# A nanobody against a Bacillaceae membrane lipoprotein

Our target is a membrane lipoprotein lipid attachment site-containing protein from Bacillaceae.

Target sequence: MKRFLVGAILLLILSGCQSYETMSLLDESVETVNVSESQGRGDMNQEILHSFNKEKELKFWERAITNARLQSGGEALDNPDYDVMVEYKAEDAARLPTHAIHLWLGKEGEKSYFMYIEGDGVYETSAKVTKEMREYLLSGE

Starting nanobody, numbered sequentially and not by an antibody scheme: QVQLVESGGGLVQAGGSLRLSCAASGFKVSLYNMYWYRQAPGKEREWVAAIRVFGDKTEYADSVKGRFTISRDNAKNTVYLQMNSLKPEDTAVYYCYVHRWSEYWGQGTQVTVSA

Modelled complex:
Amino acid sequence: MKRFLVGAILLLILSGCQSYETMSLLDESVETVNVSESQGRGDMNQEILHSFNKEKELKFWERAITNARLQSGGEALDNPDYDVMVEYKAEDAARLPTHAIHLWLGKEGEKSYFMYIEGDGVYETSAKVTKEMREYLLSGE
Amino acid sequence: QVQLVESGGGLVQAGGSLRLSCAASGFKVSLYNMYWYRQAPGKEREWVAAIRVFGDKTEYADSVKGRFTISRDNAKNTVYLQMNSLKPEDTAVYYCYVHRWSEYWGQGTQVTVSA
């Protein structure tokens, strides 16, 4: 009885554990998403390339980031392509954080990857999200 | 381990100046908005100044505008508060603050401004 229940619990836990961890943002309204060309891991390029502040744009970036799934294998990544900074709305900007994220932007048909600049763990997106990010970052080129 | 260590407080006469420093470790100040707060005896902690990640965007409480200047040296991983034209009402413990995933406060540094 107990050994069967432990086996069933372990199977249920393993089945539930196949729900992958996703990247997190605060449960706060986003004011701006700034994107810069990356100059390597570990810091953020402060020269802004794109600044997004329209509702549709912000909802896209929030969804792209928070739906990215923690990669289970060690993918060898070169230098990031972009740095992404999420800034939240704040009264007088006095207390809310920022989130600084590296982006490896895939080619059309490929996945893309996020990593918190001061974190570990690589989060992957779908090829559909790659196409959408390319439209935001590369259209008008 | 995130740590914020303030220094530079002390006793100064009204009209004088002090420069506070906040040395950060465990994270890069270049990646976060950084803040100064203060708490006077018997009062709630209040916001004083902010410096944003991008550019020279700085913001100040009305009570200190034109007298206080926040700045950041990313190479030294340090945030500063230059306090000029000090008044007795500026007497408080001054705290450095950052919000990453959690809120982090320094231990504080006492500033006392005598009449």

Every structure and binding outcome here is a computer prediction, and none has been measured.

## Around the target's E118 and T98

We begin in CDR3 with R100K, and predicted affinity is about the same. The binder's arginine forms a salt bridge with the target's E118, and lysine forms it too, so either positive group seems to serve. We keep the starting design as our incumbent, the best so far.

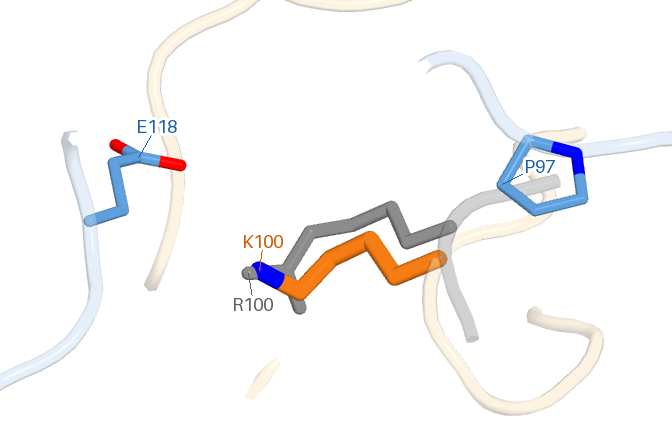
R100K near the target's P97 and E118, with the old side chain in gray, the new one in orange and target residues in blue. In every panel, a dashed line is a polar contact in that particular model; the text follows the consensus of the predictions, so the two can differ.

With L31S, in CDR1, computed binding goes down sharply. The binder's leucine nestles against the target's D43, M44, I117 and E118, while its backbone hydrogen-bonds to T98. With serine, the complex has no reliable predicted arrangement. A small polar side chain probably cannot replace that much nonpolar surface, and leucine stays.

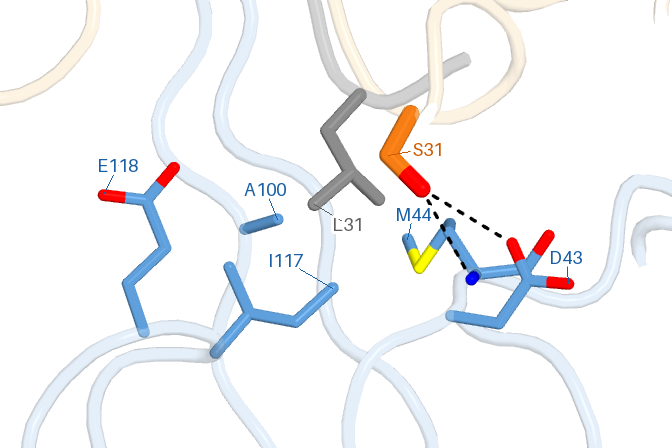
L31S among the target's D43, M44, A100, I117 and E118.

Two residues along, N33Q leaves predicted affinity essentially unchanged. Asparagine only grazes the target's L96 and T98, whereas the glutamine variant makes a backbone hydrogen bond with T98. The binder's R52 also gains polar contacts, but its S30 loses a backbone hydrogen bond to the target's Q46. These changes may offset one another, and we keep asparagine.

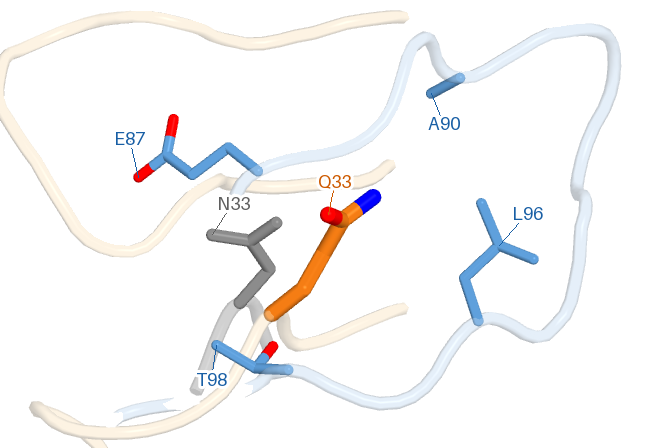
N33Q beside the target's E87, L96 and T98.

The next step is Y32H, and computed binding goes up. Both tyrosine and histidine hydrogen-bond to the target's E118, so the contacts alone do not explain the difference. Perhaps the smaller ring makes that bond with a more comfortable fit. The histidine variant becomes the incumbent.

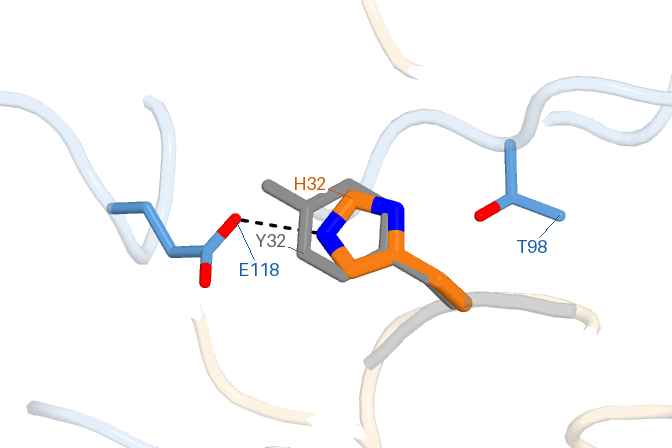
Y32H with the target's T98 and E118.

## CDR2 and CDR1 near the target's M85 and T98

Moving to CDR2, V53P makes no appreciable difference to computed binding. Valine rests against the target's M85, and proline reaches both M85 and T98. The binder's N33 gains a hydrogen bond to the backbone of the target's L96, while S30 loses its backbone bond to Q46. The site appears to accept either compact nonpolar residue, and the incumbent stands.

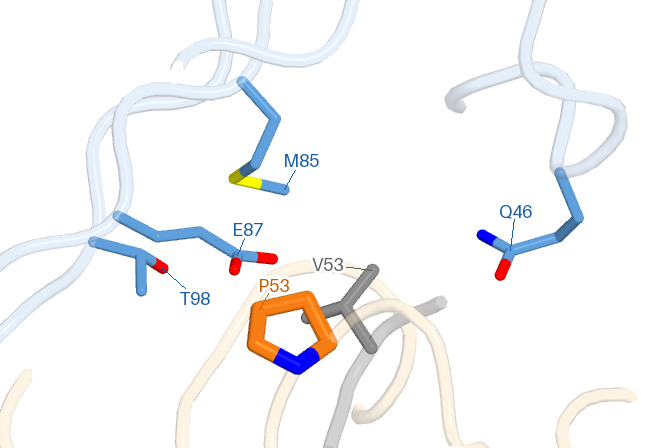
V53P near the target's M85, E87 and T98.

Now take F27P/Y35F/F54T, for which predicted affinity is far lower and the binder's placement is uncertain. In the incumbent, F27 only brushes the target's E118, Y35 hydrogen-bonds to the backbone of A93, and F54 lies against N34, M44, Q46, I48 and M85. We have constrained the CDR1 backbone, removed a hydroxyl and shrunk a large hydrophobic side chain all at once. Any of these could be responsible, and none is kept.

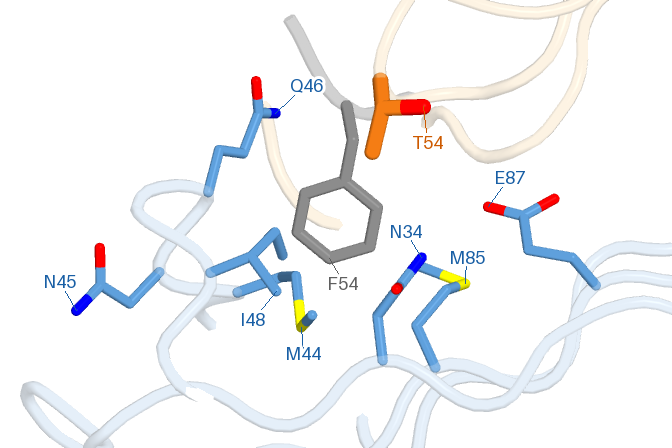
F54T, one substitution in this step, facing the target's N34, M44, Q46, I48 and M85.

F54D changes one of those positions alone, and computed binding drops steeply. The ring's packing against the target's methionines and their neighbors disappears, and aspartate puts a negative charge close to the target's E87. Lost hydrophobic burial and charge repulsion probably both contribute. Phenylalanine stays.

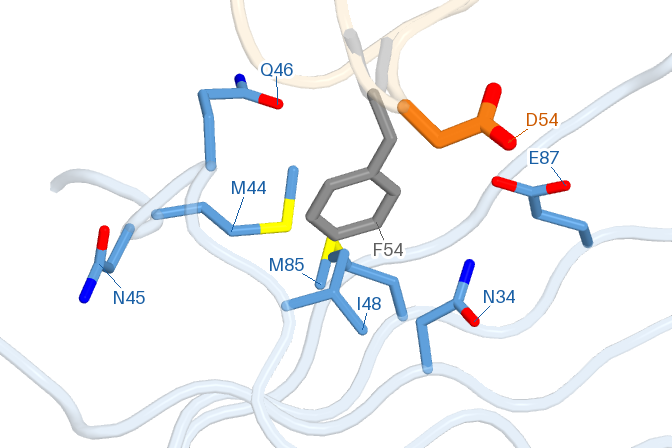
F54D with the target's M44, I48, M85 and E87.

Back in CDR1, N33P gives a lower predicted affinity. Asparagine has only glancing contact with the target's E87, L96 and T98, and proline actually packs against T98. The binder's S30 loses its bond to Q46, but that also happens with glutamine at no net cost. More plausibly, proline's rigid ring and missing backbone NH suit this stretch poorly. We retain N33.

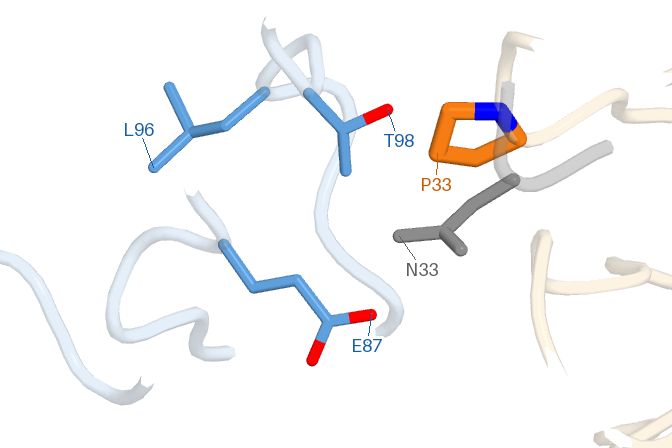
N33P beside the target's E87, L96 and T98.

## From the target's D43 and E118 to its M85 and R95

When we make H32K, computed binding goes down a long way. Histidine hydrogen-bonds to the target's E118, but with lysine the binder finds no dependable placement. A positive charge beside a glutamate is evidently not enough. Since tyrosine and histidine both work here, ring shape may matter more than charge, and the incumbent keeps H32.

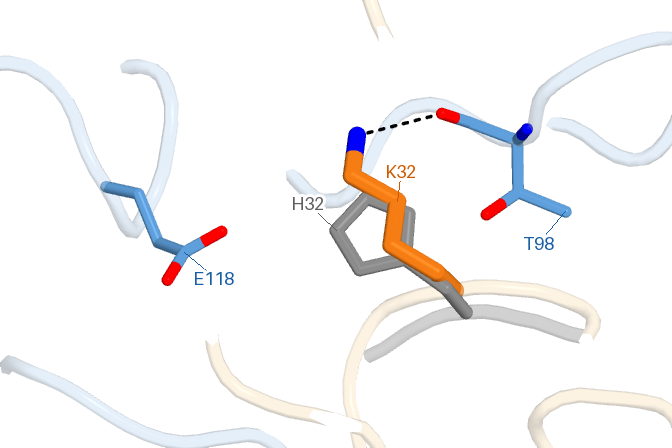
H32K near the target's T98 and E118.

Predicted affinity is higher with K28R/V53P/W101H, which touches all three CDRs. The binder's K28 hydrogen-bonds to the backbone of the target's G42 and, through its own backbone, to E118. Arginine instead lies along D43 and forms a salt bridge with it. Proline again adds T98 to the contact with M85. The binder's W101 packs against the target's H99 and Y116, while histidine has no lasting contact there.

The new salt bridge is an appealing explanation, especially as V53P alone is neutral, but this step cannot separate the substitutions. All three pass into the new incumbent.

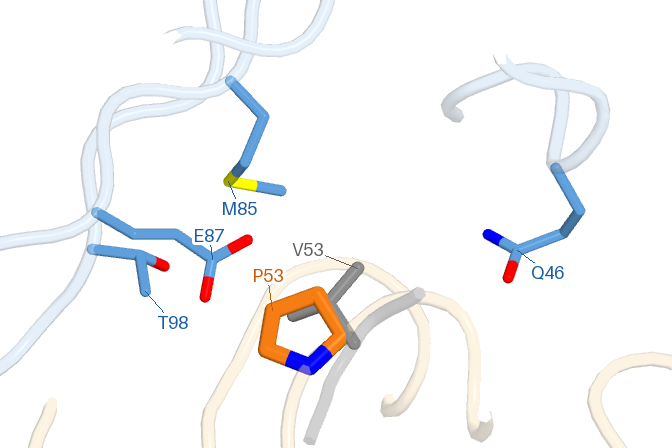
V53P, one substitution in this step, near the target's M85, E87 and T98.

With F54L, computed binding holds level. Leucine covers the same target residues as phenylalanine: N34, M44, Q46, I48 and M85. Set beside the aspartate result, this suggests that the patch needs hydrophobic bulk and does not insist on an aromatic ring. With nothing gained, F54 remains.

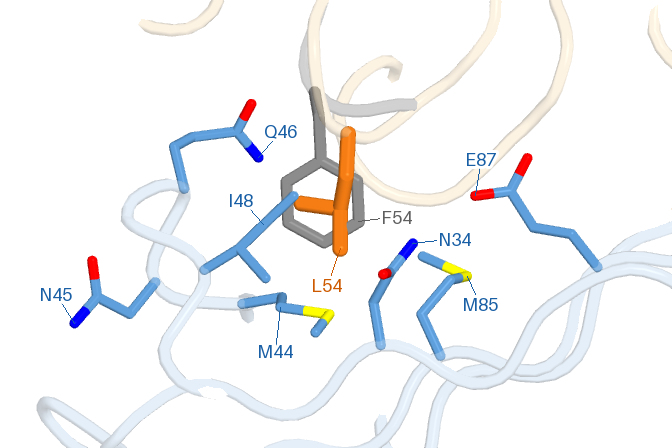
F54L against the target's N34, M44, Q46, I48 and M85.

For R28Y/Y35W/H99D, predicted affinity is much lower. Tyrosine at 28 gives up the salt bridge and scarcely reaches the target's D43. Tryptophan at 35 leans on the target's R95, but loses tyrosine's hydrogen bonds to the backbone of A94 and R95. Aspartate at 99 still touches the target's P97, yet lacks histidine's bond to the R95 backbone. Each substitution removes a polar contact, so we cannot blame just one, and we discard the set.

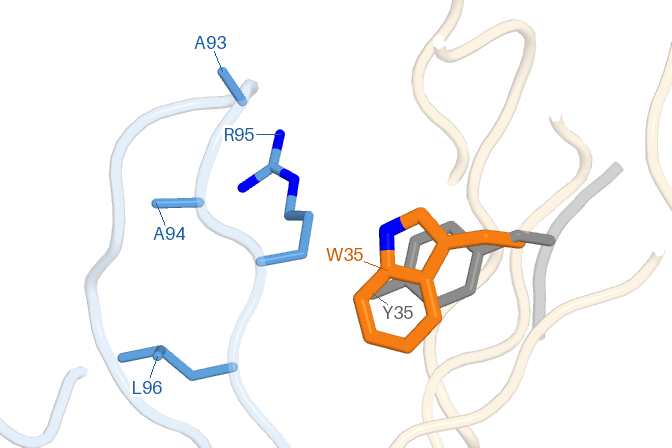
Y35W, one substitution in this step, alongside the target's A93, A94, R95 and L96.

F27I/L31R/N33S sends computed binding far down, leaving no trustworthy model of the complex. In the incumbent, F27 hardly meets the target, N33 hydrogen-bonds to the backbone of L96, and L31 is tucked among D43, M44, A100, I117 and E118. Given the serine result, a long charged side chain in leucine's place is a reasonable suspect, although it is not tested alone. The incumbent is unchanged.

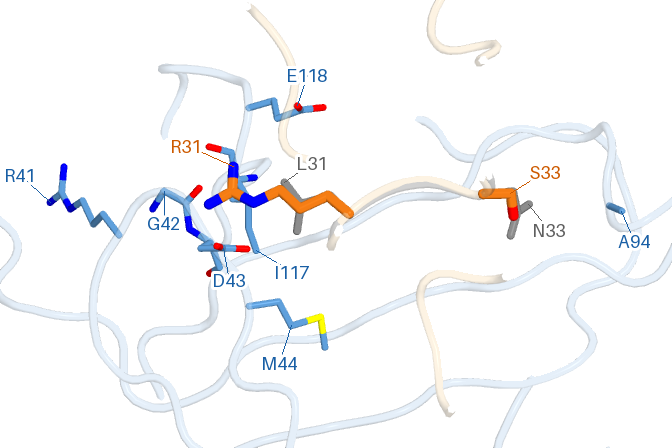
L31R and N33S laid onto the earlier design's pose, with target residues including D43, M44, I117 and E118.

The combination F54I/H99Y/R100L leaves predicted affinity about where it is. Isoleucine keeps contact with the target's M44, I48 and M85, though not with N34 or Q46. Tyrosine at 99 trades the hydrogen bond to the target's R95 backbone for packing on that residue, and leucine at 100 abandons the salt bridge to E118. Those CDR3 polar contacts may be dispensable, or gains may be masking losses. We do not adopt these substitutions.

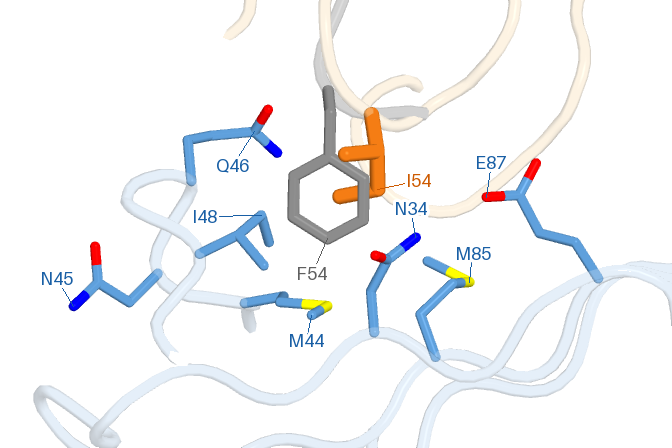
F54I, one substitution in this step, facing the target's M44, I48 and M85.

## CDR1 along the target's E118 and D43

H32Y restores the original tyrosine, and computed binding goes down. Tyrosine keeps the hydrogen bond to the target's E118 and even adds packing against it, so more contact need not mean a better design. Histidine is now preferred in two different backgrounds, possibly for its smaller size, and it stays.

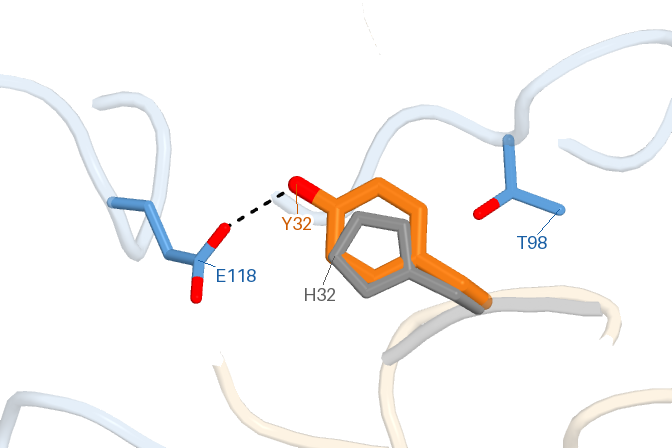
H32Y with the target's T98 and E118.

With V29I, predicted affinity is higher. Neither valine nor isoleucine makes a persistent contact with the target, though the binder's R52 gains a hydrogen bond to the backbone of the target's Y88. The extra carbon may improve packing inside the nanobody and help position its loops, but the contacts do not establish that. This variant takes over as the incumbent.

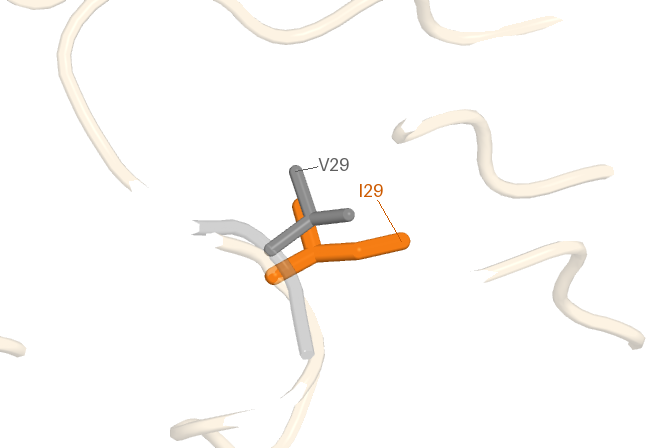
V29I, with no target residue close enough to be drawn.

Next door, R28E lowers computed binding. Glutamate still lies against the target's D43, but arginine's salt bridge gives way to two negative charges close together. Attraction turning into repulsion is the likely cost, and we keep arginine.

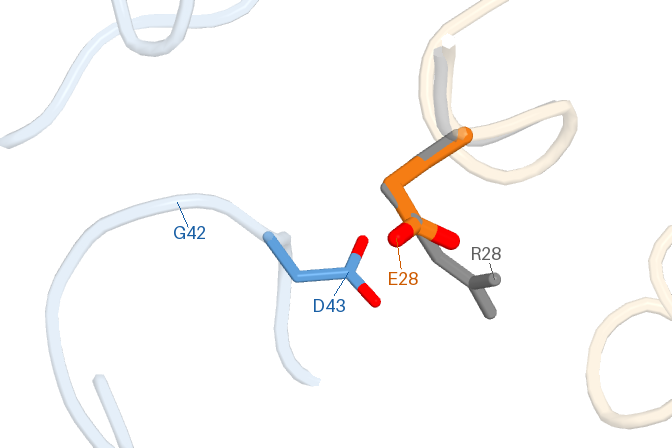
R28E beside the target's G42 and D43.

## What this target wants

The best design overall carries K28R/V29I/Y32H/V53P/W101H, and its predicted affinity is far higher than that of the starting nanobody.

Final sequence: QVQLVESGGGLVQAGGSLRLSCAASGFRISLHNMYWYRQAPGKEREWVAAIRPFGDKTEYADSVKGRFTISRDNAKNTVYLQMNSLKPEDTAVYYCYVHRHSEYWGQGTQVTVSA

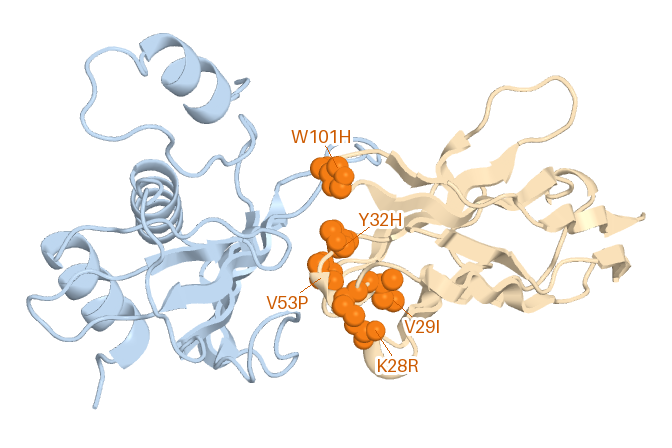
The whole final complex, with the target in pale blue, the binder in pale orange and side chains that differ from the start as orange spheres.

The predictions favor two hydrophobic anchors on the binder. One is leucine at 31, against the target's M44 and I117. The other is a sizeable nonpolar residue at 54, against M44, I48 and M85, where leucine does as well as phenylalanine. Around them, the predictions favor a positive charge at 28 facing the target's D43, histidine at 32 bonding to E118, and isoleucine at 29, which seems to act indirectly.

The modelled interface also has the binder's Y35, Y37, Y97, H99 and E103 gathered around the target's R95, and R52 paired with the target's E31 and E87, although their individual worth is untested. There is some latitude at binder positions 53 and 100, and glutamine can stand in at 33.

The predictions argue against a small polar residue at 31, acidic residues at 28 or 54, lysine at 32 and proline at 33. Near this target's acidic residues, they favor a side chain whose shape suits the site as well as its charge does.